The binder covered a surface made mostly of β-strands and their adjoining loops, where exposed aliphatic side chains lay among acidic and basic ones. This surface belonged to a DUF2187 domain-containing protein from Bacillus, and the binder was a 119-residue nanobody. All structures and effects described here came from computation, and none was measured by experiment.

Target sequence: MQAKIGETIVFERDGMEITGIVIKKYERSILIEIVTVMGGDFPYDRTVVNHKKYRLCIDKNKWETFYV

Starting nanobody: QVQLVESGGGLVQAGGTLKLSCAASGSISSFYFMAWYRQAPGKQRELVASIVSNGYTNYADSVKGRFTISKDNAENTLYLRMNSLKPEDTAVYYCKAIKDPDYGSPSYWGQGTQVTVSS

Computed backbone of the complex, before any changes:
């Protein structure tokens, strides 16, 4: 299952947990704008992630909240 | 090549409202990503709100329910409406855009507008 443009994903790279927003899709990967990095320093604003290497964030993106 | 100019910042009391504008020098209807970031003194820059090419929006948890991002394609302007402002929202607010997301293509940044929320 592939993430859609605008969705937030999480993946691990080099011991870091990284989240980002999908801004473009390719055949085997997505381009994301990086939002958070935990566990290290990732010096780039964007990166490409293979479809097999990320998960959709369980917390829904956008302004919606579960208790409104 | 794309110029972004923020405006609308200022001094406001806690609980107040501000609306920030980011005027772009080109058509924003084709941009893949536009966003507001903020940076307080001594802190890392953080994403506040974003809007992608299909209109889908995202917000930092700290601003959900209080801030609204929007854009006006006819005016080539991105907005951030900030309600229920808190002293913790004090920062320089920056507009960011990605016109062409291909690898190696630049991101564009504005110069920033100061928002100061007093108690």
């Amino acid at each position: 299952m592939q993430a859609k443009i605008g969705e937030t994903i999480v993946f691990e790279r080099d011991g870091m947990e990284i989240t980002g927003i999908v801004i473009k899709k390719y055949e085997r990967s997505i381009l994301i704008e990086i939002v958070t990095v935990m566990g290290g320093d990732f010096p780039y604003d964007r990166t490409v992630v293979n479809h097999k290497k990320y998960r959709l964030c369980i917390d829904k993106n956008k302004w919606e909240t579960f208790y409104v | 090549q794309v110029q972004l100019v923020e405006s609308g910042g200022g001094l406001v009391q806690a609980g107040g409202t501000l609306k920030l504008s980011c005027a772009a020098s080109g058509s924003i209807s084709s941009f893949y990503f536009m966003a507001w970031y903020r940076q307080a003194p001594g802190k890392q820059r953080e994403l506040v709100a974003s809007i992608v090419s299909n209109g889908y929006t995202n917000y930092a948890d700290s601003v959900k329910g209080r801030f609204t991002i929007s854009k006006d394609n006819a005016e080539n302007t991105l907005y951030l409406r900030m309600n229920s402002l808190k002293p913790e929202d004090t920062a320089v607010y920056y507009c960011k855009a990605i016109k062409d997301p291909d690898y190696g293509s630049p991101s564009y940044w504005g110069q920033g507008t100061q928002v100061t929320v007093s108690s």

Residues were numbered sequentially along each chain, without an antibody numbering scheme. Each mutant was made from the working design, the best binder up to that point, and compared with it.

Tryptophan in place of Pro101, in CDR3, seemed unfavorable to predicted binding. The proline had rested against target Ile23 and Lys24, whereas the mutant could not be placed reliably on the target. The large indole may have been a poor fit, or the loop may have needed proline's rigidity.

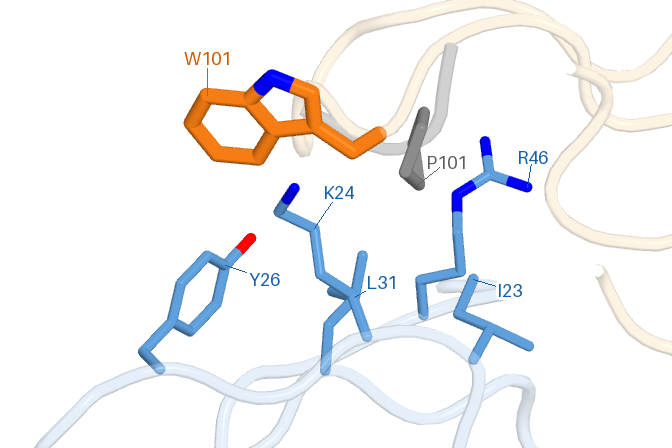
Tryptophan in place of Pro101 near target Ile23 and Lys24, with the old side chain gray, the new one orange and target residues blue. In every panel, a dashed line is a polar contact in that particular model; the text goes by what most predictions agree on, which may be fewer bonds.

With proline in place of Ser107, also in CDR3, the binder was predicted to bind better. The serine had hydrogen-bonded to target Arg46, while proline only grazed Asp45 and Arg46, and binder Pro101 lost touch with target Ile23. These contacts did not explain the gain, but the mutation was carried forward.

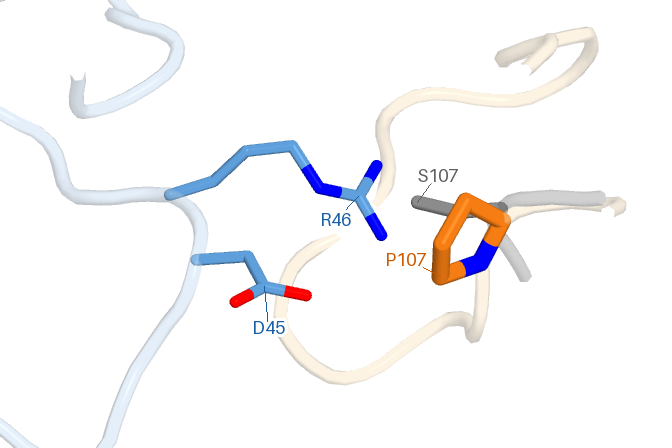
Proline in place of Ser107, near target Asp45 and Arg46.

The mutant with isoleucine in place of Tyr103 also bound better in the model. The CDR3 tyrosine had lain against target Leu31 and Val48; isoleucine kept Leu31 and exchanged Val48 for Thr47. Binder Asp100 and Pro101 gained backbone hydrogen bonds to target Arg46, suggesting that the compact, branched side chain let the loop settle more closely. This became the working design.

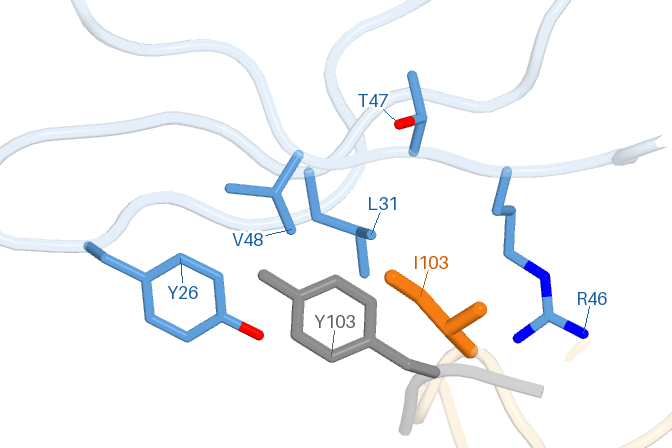
Isoleucine in place of Tyr103, near target Leu31, Thr47 and Val48.

Predicted engagement of the target was essentially unchanged by arginine in place of Tyr56, in CDR2. Like tyrosine, arginine lay against target Gly6, and it also reached Phe66 and Tyr67. The added contact brought no evident benefit, and tyrosine stayed.

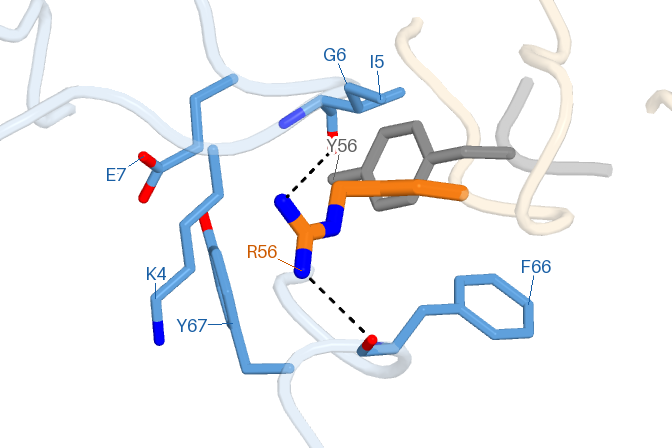
Arginine in place of Tyr56, near target Gly6, Phe66 and Tyr67.

When aspartate in place of Phe33 and valine in place of Pro106 were introduced together, predicted binding weakened greatly, and no dependable pose emerged. Phe33, in CDR1, had covered target Ile23 and Glu33, while Pro106, in CDR3, had only brushed Arg46. A carboxylate beside an isoleucine and a glutamate was a plausible cause, although the valine's share could not be separated.

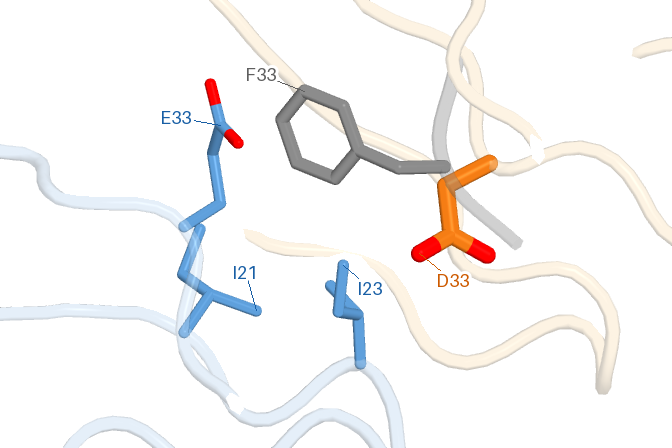
Aspartate in place of Phe33, laid onto the earlier design's pose near target Ile23 and Glu33.

Set against the working design, alanine in place of Pro101 fell short in predicted binding. Alanine kept the contact with target Lys24 but lost the backbone hydrogen bond to Arg46, and a new contact between binder Ile98 and target Ile23 did not compensate. Since a smaller and a larger residue had each done worse, proline's particular shape probably mattered.

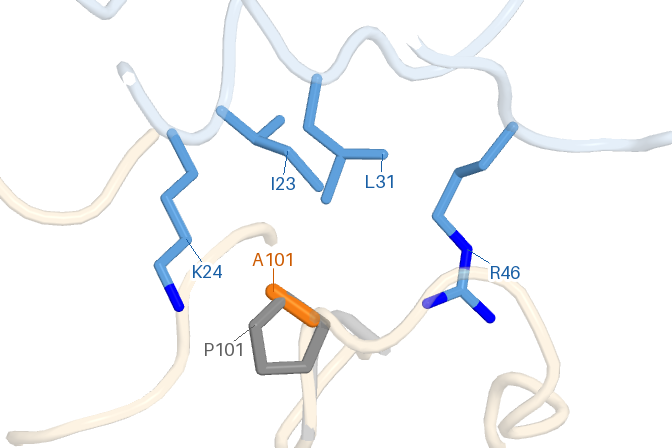
Alanine in place of Pro101, near target Lys24 and Arg46.

Lysine in place of Phe33, combined with glutamate in place of Asp102, appeared highly unfavorable to modelled binding. The phenylalanine had packed against target Ile23 and Glu33, and the CDR3 aspartate had made a backbone hydrogen bond to Arg46, but the mutant had no convincing placement. Lysine might in principle have paired with target Glu33, yet it offered Ile23 no broad nonpolar face. Neither mutation could be blamed alone.

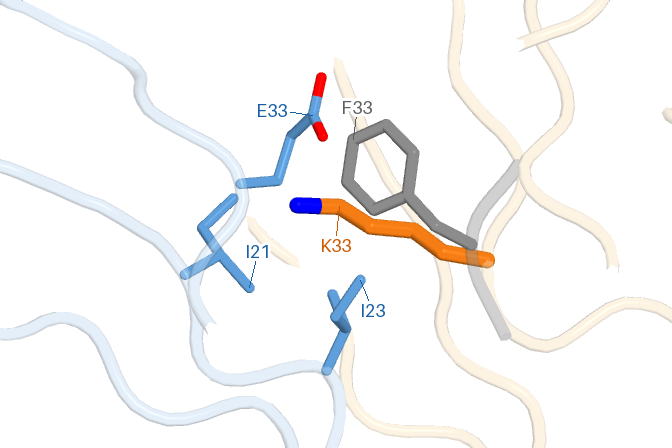
Lysine in place of Phe33, laid onto the earlier design's pose near target Ile23 and Glu33.

As for leucine in place of Phe33 on its own, the binder ended up with weaker predicted binding. Leucine kept target Ile23 and reached Ile21 but left Glu33. Binder Ile98 picked up target Ile23 and Glu33, and binder Tyr56 touched target Glu7, without making up the loss. Hydrophobicity alone was apparently not enough, and the site seemed to prefer the wide, flat ring.

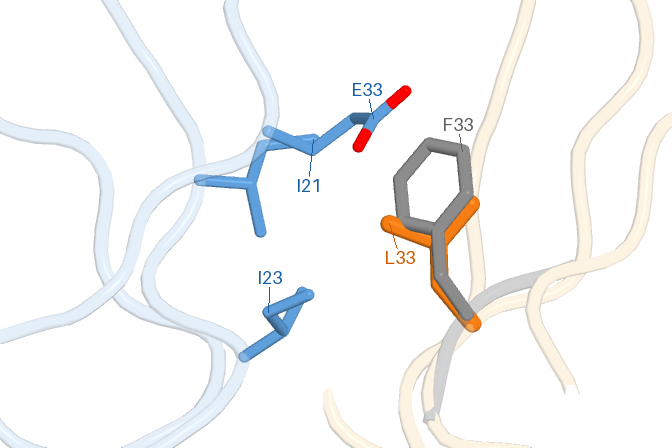
Leucine in place of Phe33 near target Ile21, Ile23 and Glu33, with the old binder laid onto the new pose.

The mutant carrying leucine in place of Phe33 and glycine in place of Ile103 was predicted to bind far worse, and its pose was uncertain. The drop exceeded that from leucine alone, which implicated the glycine, at least in this pairing. It removed the side chain that had met target Leu31 and Thr47, and probably loosened CDR3.

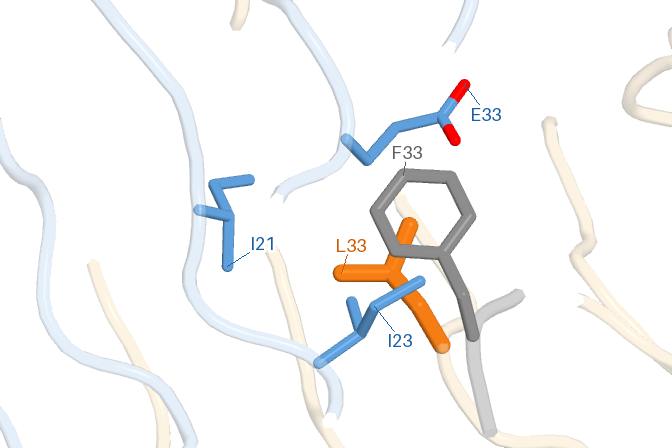
Leucine in place of Phe33, near target Ile21, Ile23 and Glu33.

Computed engagement held about steady with serine in place of Pro107, a return to the starting residue. Proline had skimmed target Arg46, and serine touched Asp45 and Arg46 just as lightly. Binder Tyr37, Lys96 and Pro101 regained contacts with target Glu33, Asp45 and Ile23, respectively, while binder Asp102 lost its backbone bond to Arg46. Proline was retained, though its earlier advantage was not evident with Ile103 present.

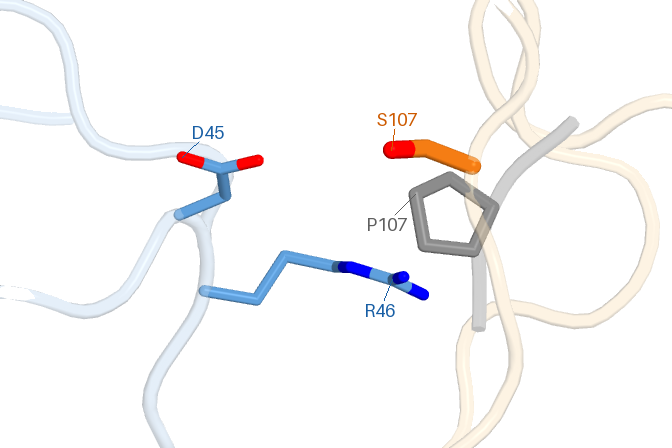
Serine in place of Pro107, near target Asp45 and Arg46.

Once leucine in place of Asn58 and tyrosine in place of Ile103 were introduced, predicted binding weakened sharply. The CDR2 asparagine had hydrogen-bonded to target Thr8 and the Gly6 backbone; leucine, lacking the amide, only packed against Ile21 and Trp63. Tyrosine found no lasting contact, and binder Asp100 and Asp102 lost their backbone bonds to target Arg46. Both mutations could have contributed.

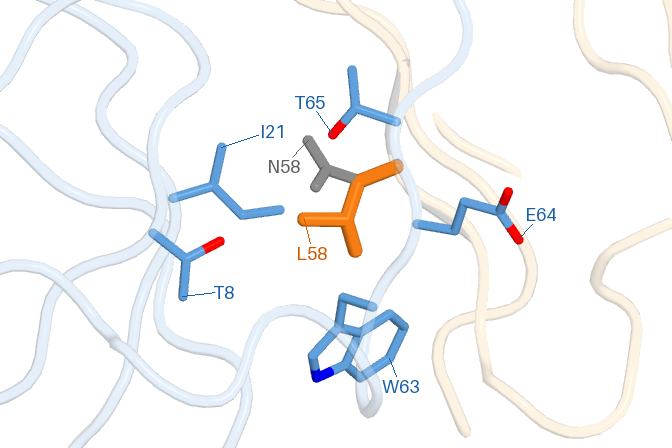
Leucine in place of Asn58 near target Thr8, Ile21 and Trp63, with the old binder laid onto the new pose.

Arginine in place of Tyr56 together with serine in place of Pro107 outperformed the working design in predicted binding. Arginine stayed against target Gly6 and this time formed a salt bridge with Glu7, while serine remained at the fringe by Asp45 and Arg46. Binder Lys96 paired with target Asp45, and binder Pro101 gained target Ile23 and Leu31, although Asp102 lost its backbone bond to Arg46. Each mutation had been neutral alone, so the gain seemed to need the combination. Both were carried forward.

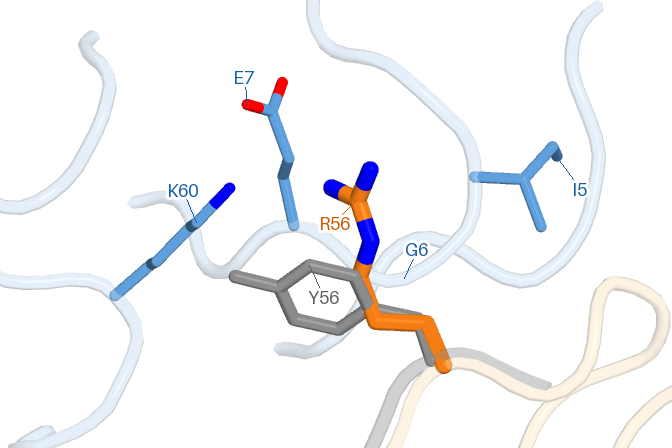
Arginine in place of Tyr56, near target Gly6 and Glu7.

Alanine in place of Ser105, in CDR3, seemed to reduce predicted binding. The backbone hydrogen bond to target Arg46 survived, so the local contacts did not account for the result. Farther away, binder Asn54 stopped packing against target Ile5. The serine hydroxyl may have helped to shape the loop.

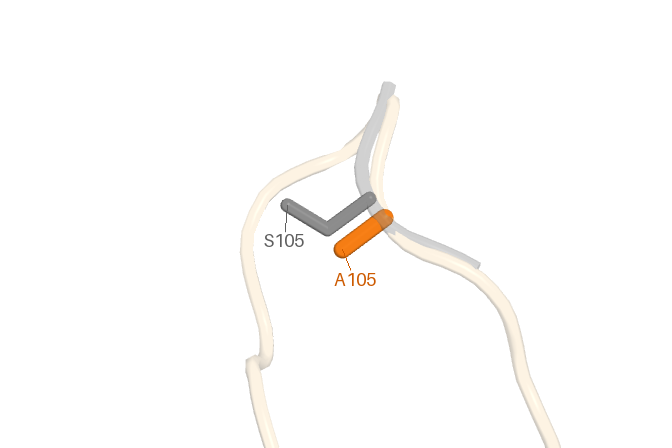
Alanine in place of Ser105, with no target residue close enough to be drawn.

With aspartate in place of Tyr32, in CDR1, the binder was expected to bind worse. The ring had lain against target Lys24, but aspartate held no steady contact despite its complementary charge. The salt bridges from binder Arg56 to target Glu7 and from binder Lys96 to target Asp45 also disappeared. The short carboxylate presumably could not replace a ring lying along the lysine.

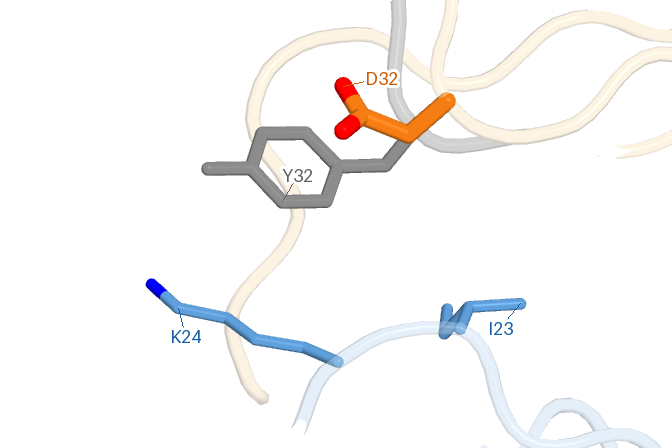
Aspartate in place of Tyr32, near target Ile23 and Lys24.

The mutant with tryptophan in place of Asn54, in CDR2, bound far worse in the model. Tryptophan still touched target Ile5 but lost the asparagine's hydrogen bond to that residue's backbone, and binder Arg56 lost its salt bridge to target Glu7. A small amide apparently suited this exposed backbone better than a bulky ring.

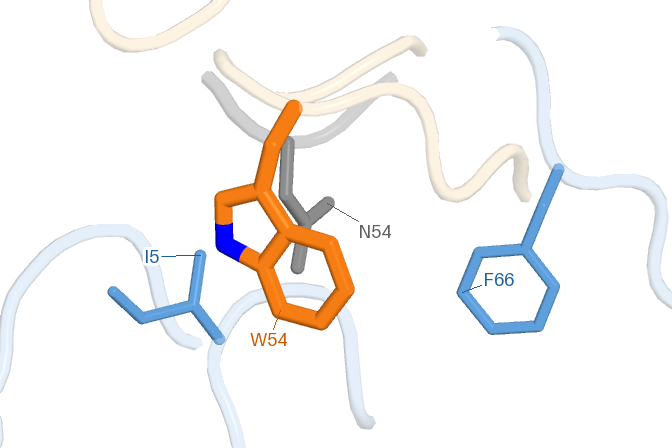
Tryptophan in place of Asn54, near target Ile5 and Phe66.

Predicted engagement dropped steeply with tyrosine in place of Asp102. In this working design, the aspartate had formed a salt bridge with target Lys24 and a hydrogen bond with Tyr26, whereas tyrosine made only a backbone bond to Arg46. Binder Lys96 also lost target Asp45 and sat near the like-charged Arg46. Removing the carboxylate probably unseated CDR3.

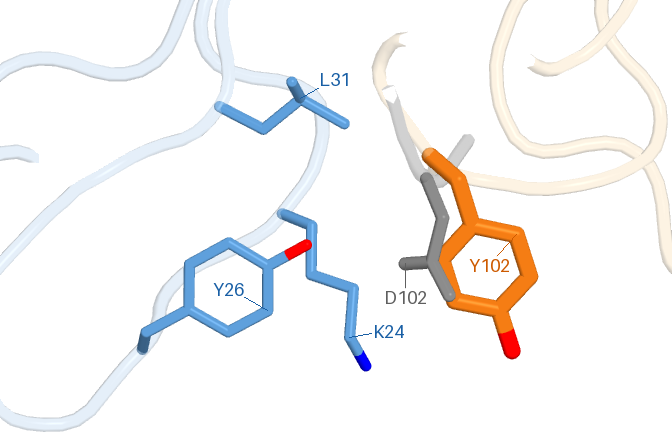
Tyrosine in place of Asp102, near target Lys24 and Tyr26.

When alanine in place of Pro101 was introduced into this later design, predicted binding again weakened. Alanine kept target Lys24 but gave up Ile23 and Leu31, and its backbone hydrogen bond moved from Arg46 to Tyr26. Binder Asp102 and Ile103 lost contacts with target Tyr26 and Arg46, respectively, consistent with proline positioning its neighbors as well as packing.

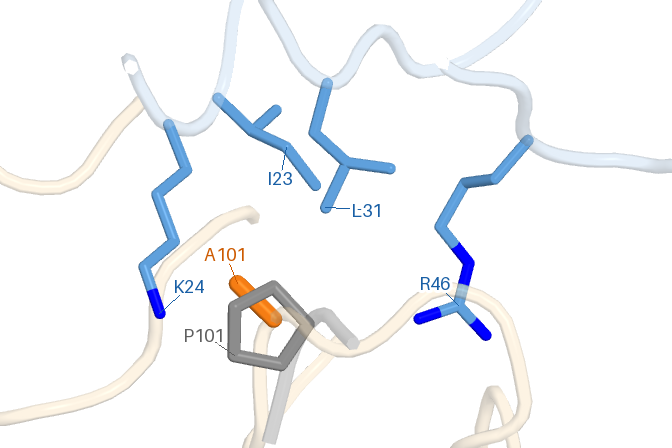
Alanine in place of Pro101, near target Ile23, Lys24, Leu31 and Arg46.

The best design overall carried arginine in place of Tyr56 and isoleucine in place of Tyr103, with position 107 back to serine. It was predicted to bind far better than the starting nanobody, through a confidently modelled interface.

Final nanobody: QVQLVESGGGLVQAGGTLKLSCAASGSISSFYFMAWYRQAPGKQRELVASIVSNGRTNYADSVKGRFTISKDNAENTLYLRMNSLKPEDTAVYYCKAIKDPDIGSPSYWGQGTQVTVSS

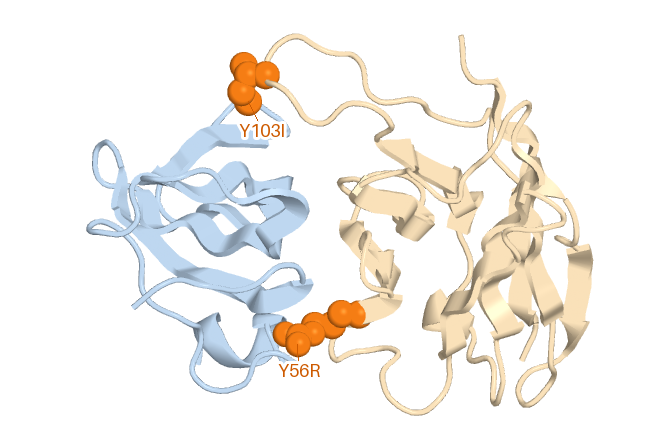
The final complex, with the target pale blue, the binder pale orange and side chains that differ from the start as orange spheres.

The predictions favored a binder that covered target Ile23, Lys24 and Leu31 with rings and compact nonpolar side chains: Tyr32, Phe33, Pro101 and Ile103. Around these they favored matched charges, with binder Asp102 facing target Lys24 and, when position 107 was serine, Arg56 facing target Glu7. Binder Lys96 paired with target Glu33 and Asp45, although it was never varied. Small amides at binder positions 54 and 58 suited the target backbone at Ile5 and Gly6, the evidence for 58 coming only from a double mutant. The CDR3 backbone held target Arg46, with serine preferred to alanine at 105. The predictions argued against bulky aromatics at binder positions 54 and 101 to 103, against trimming Pro101 or Ile103, and against trading the CDR1 rings for smaller or charged side chains, even with an opposite charge nearby on the target.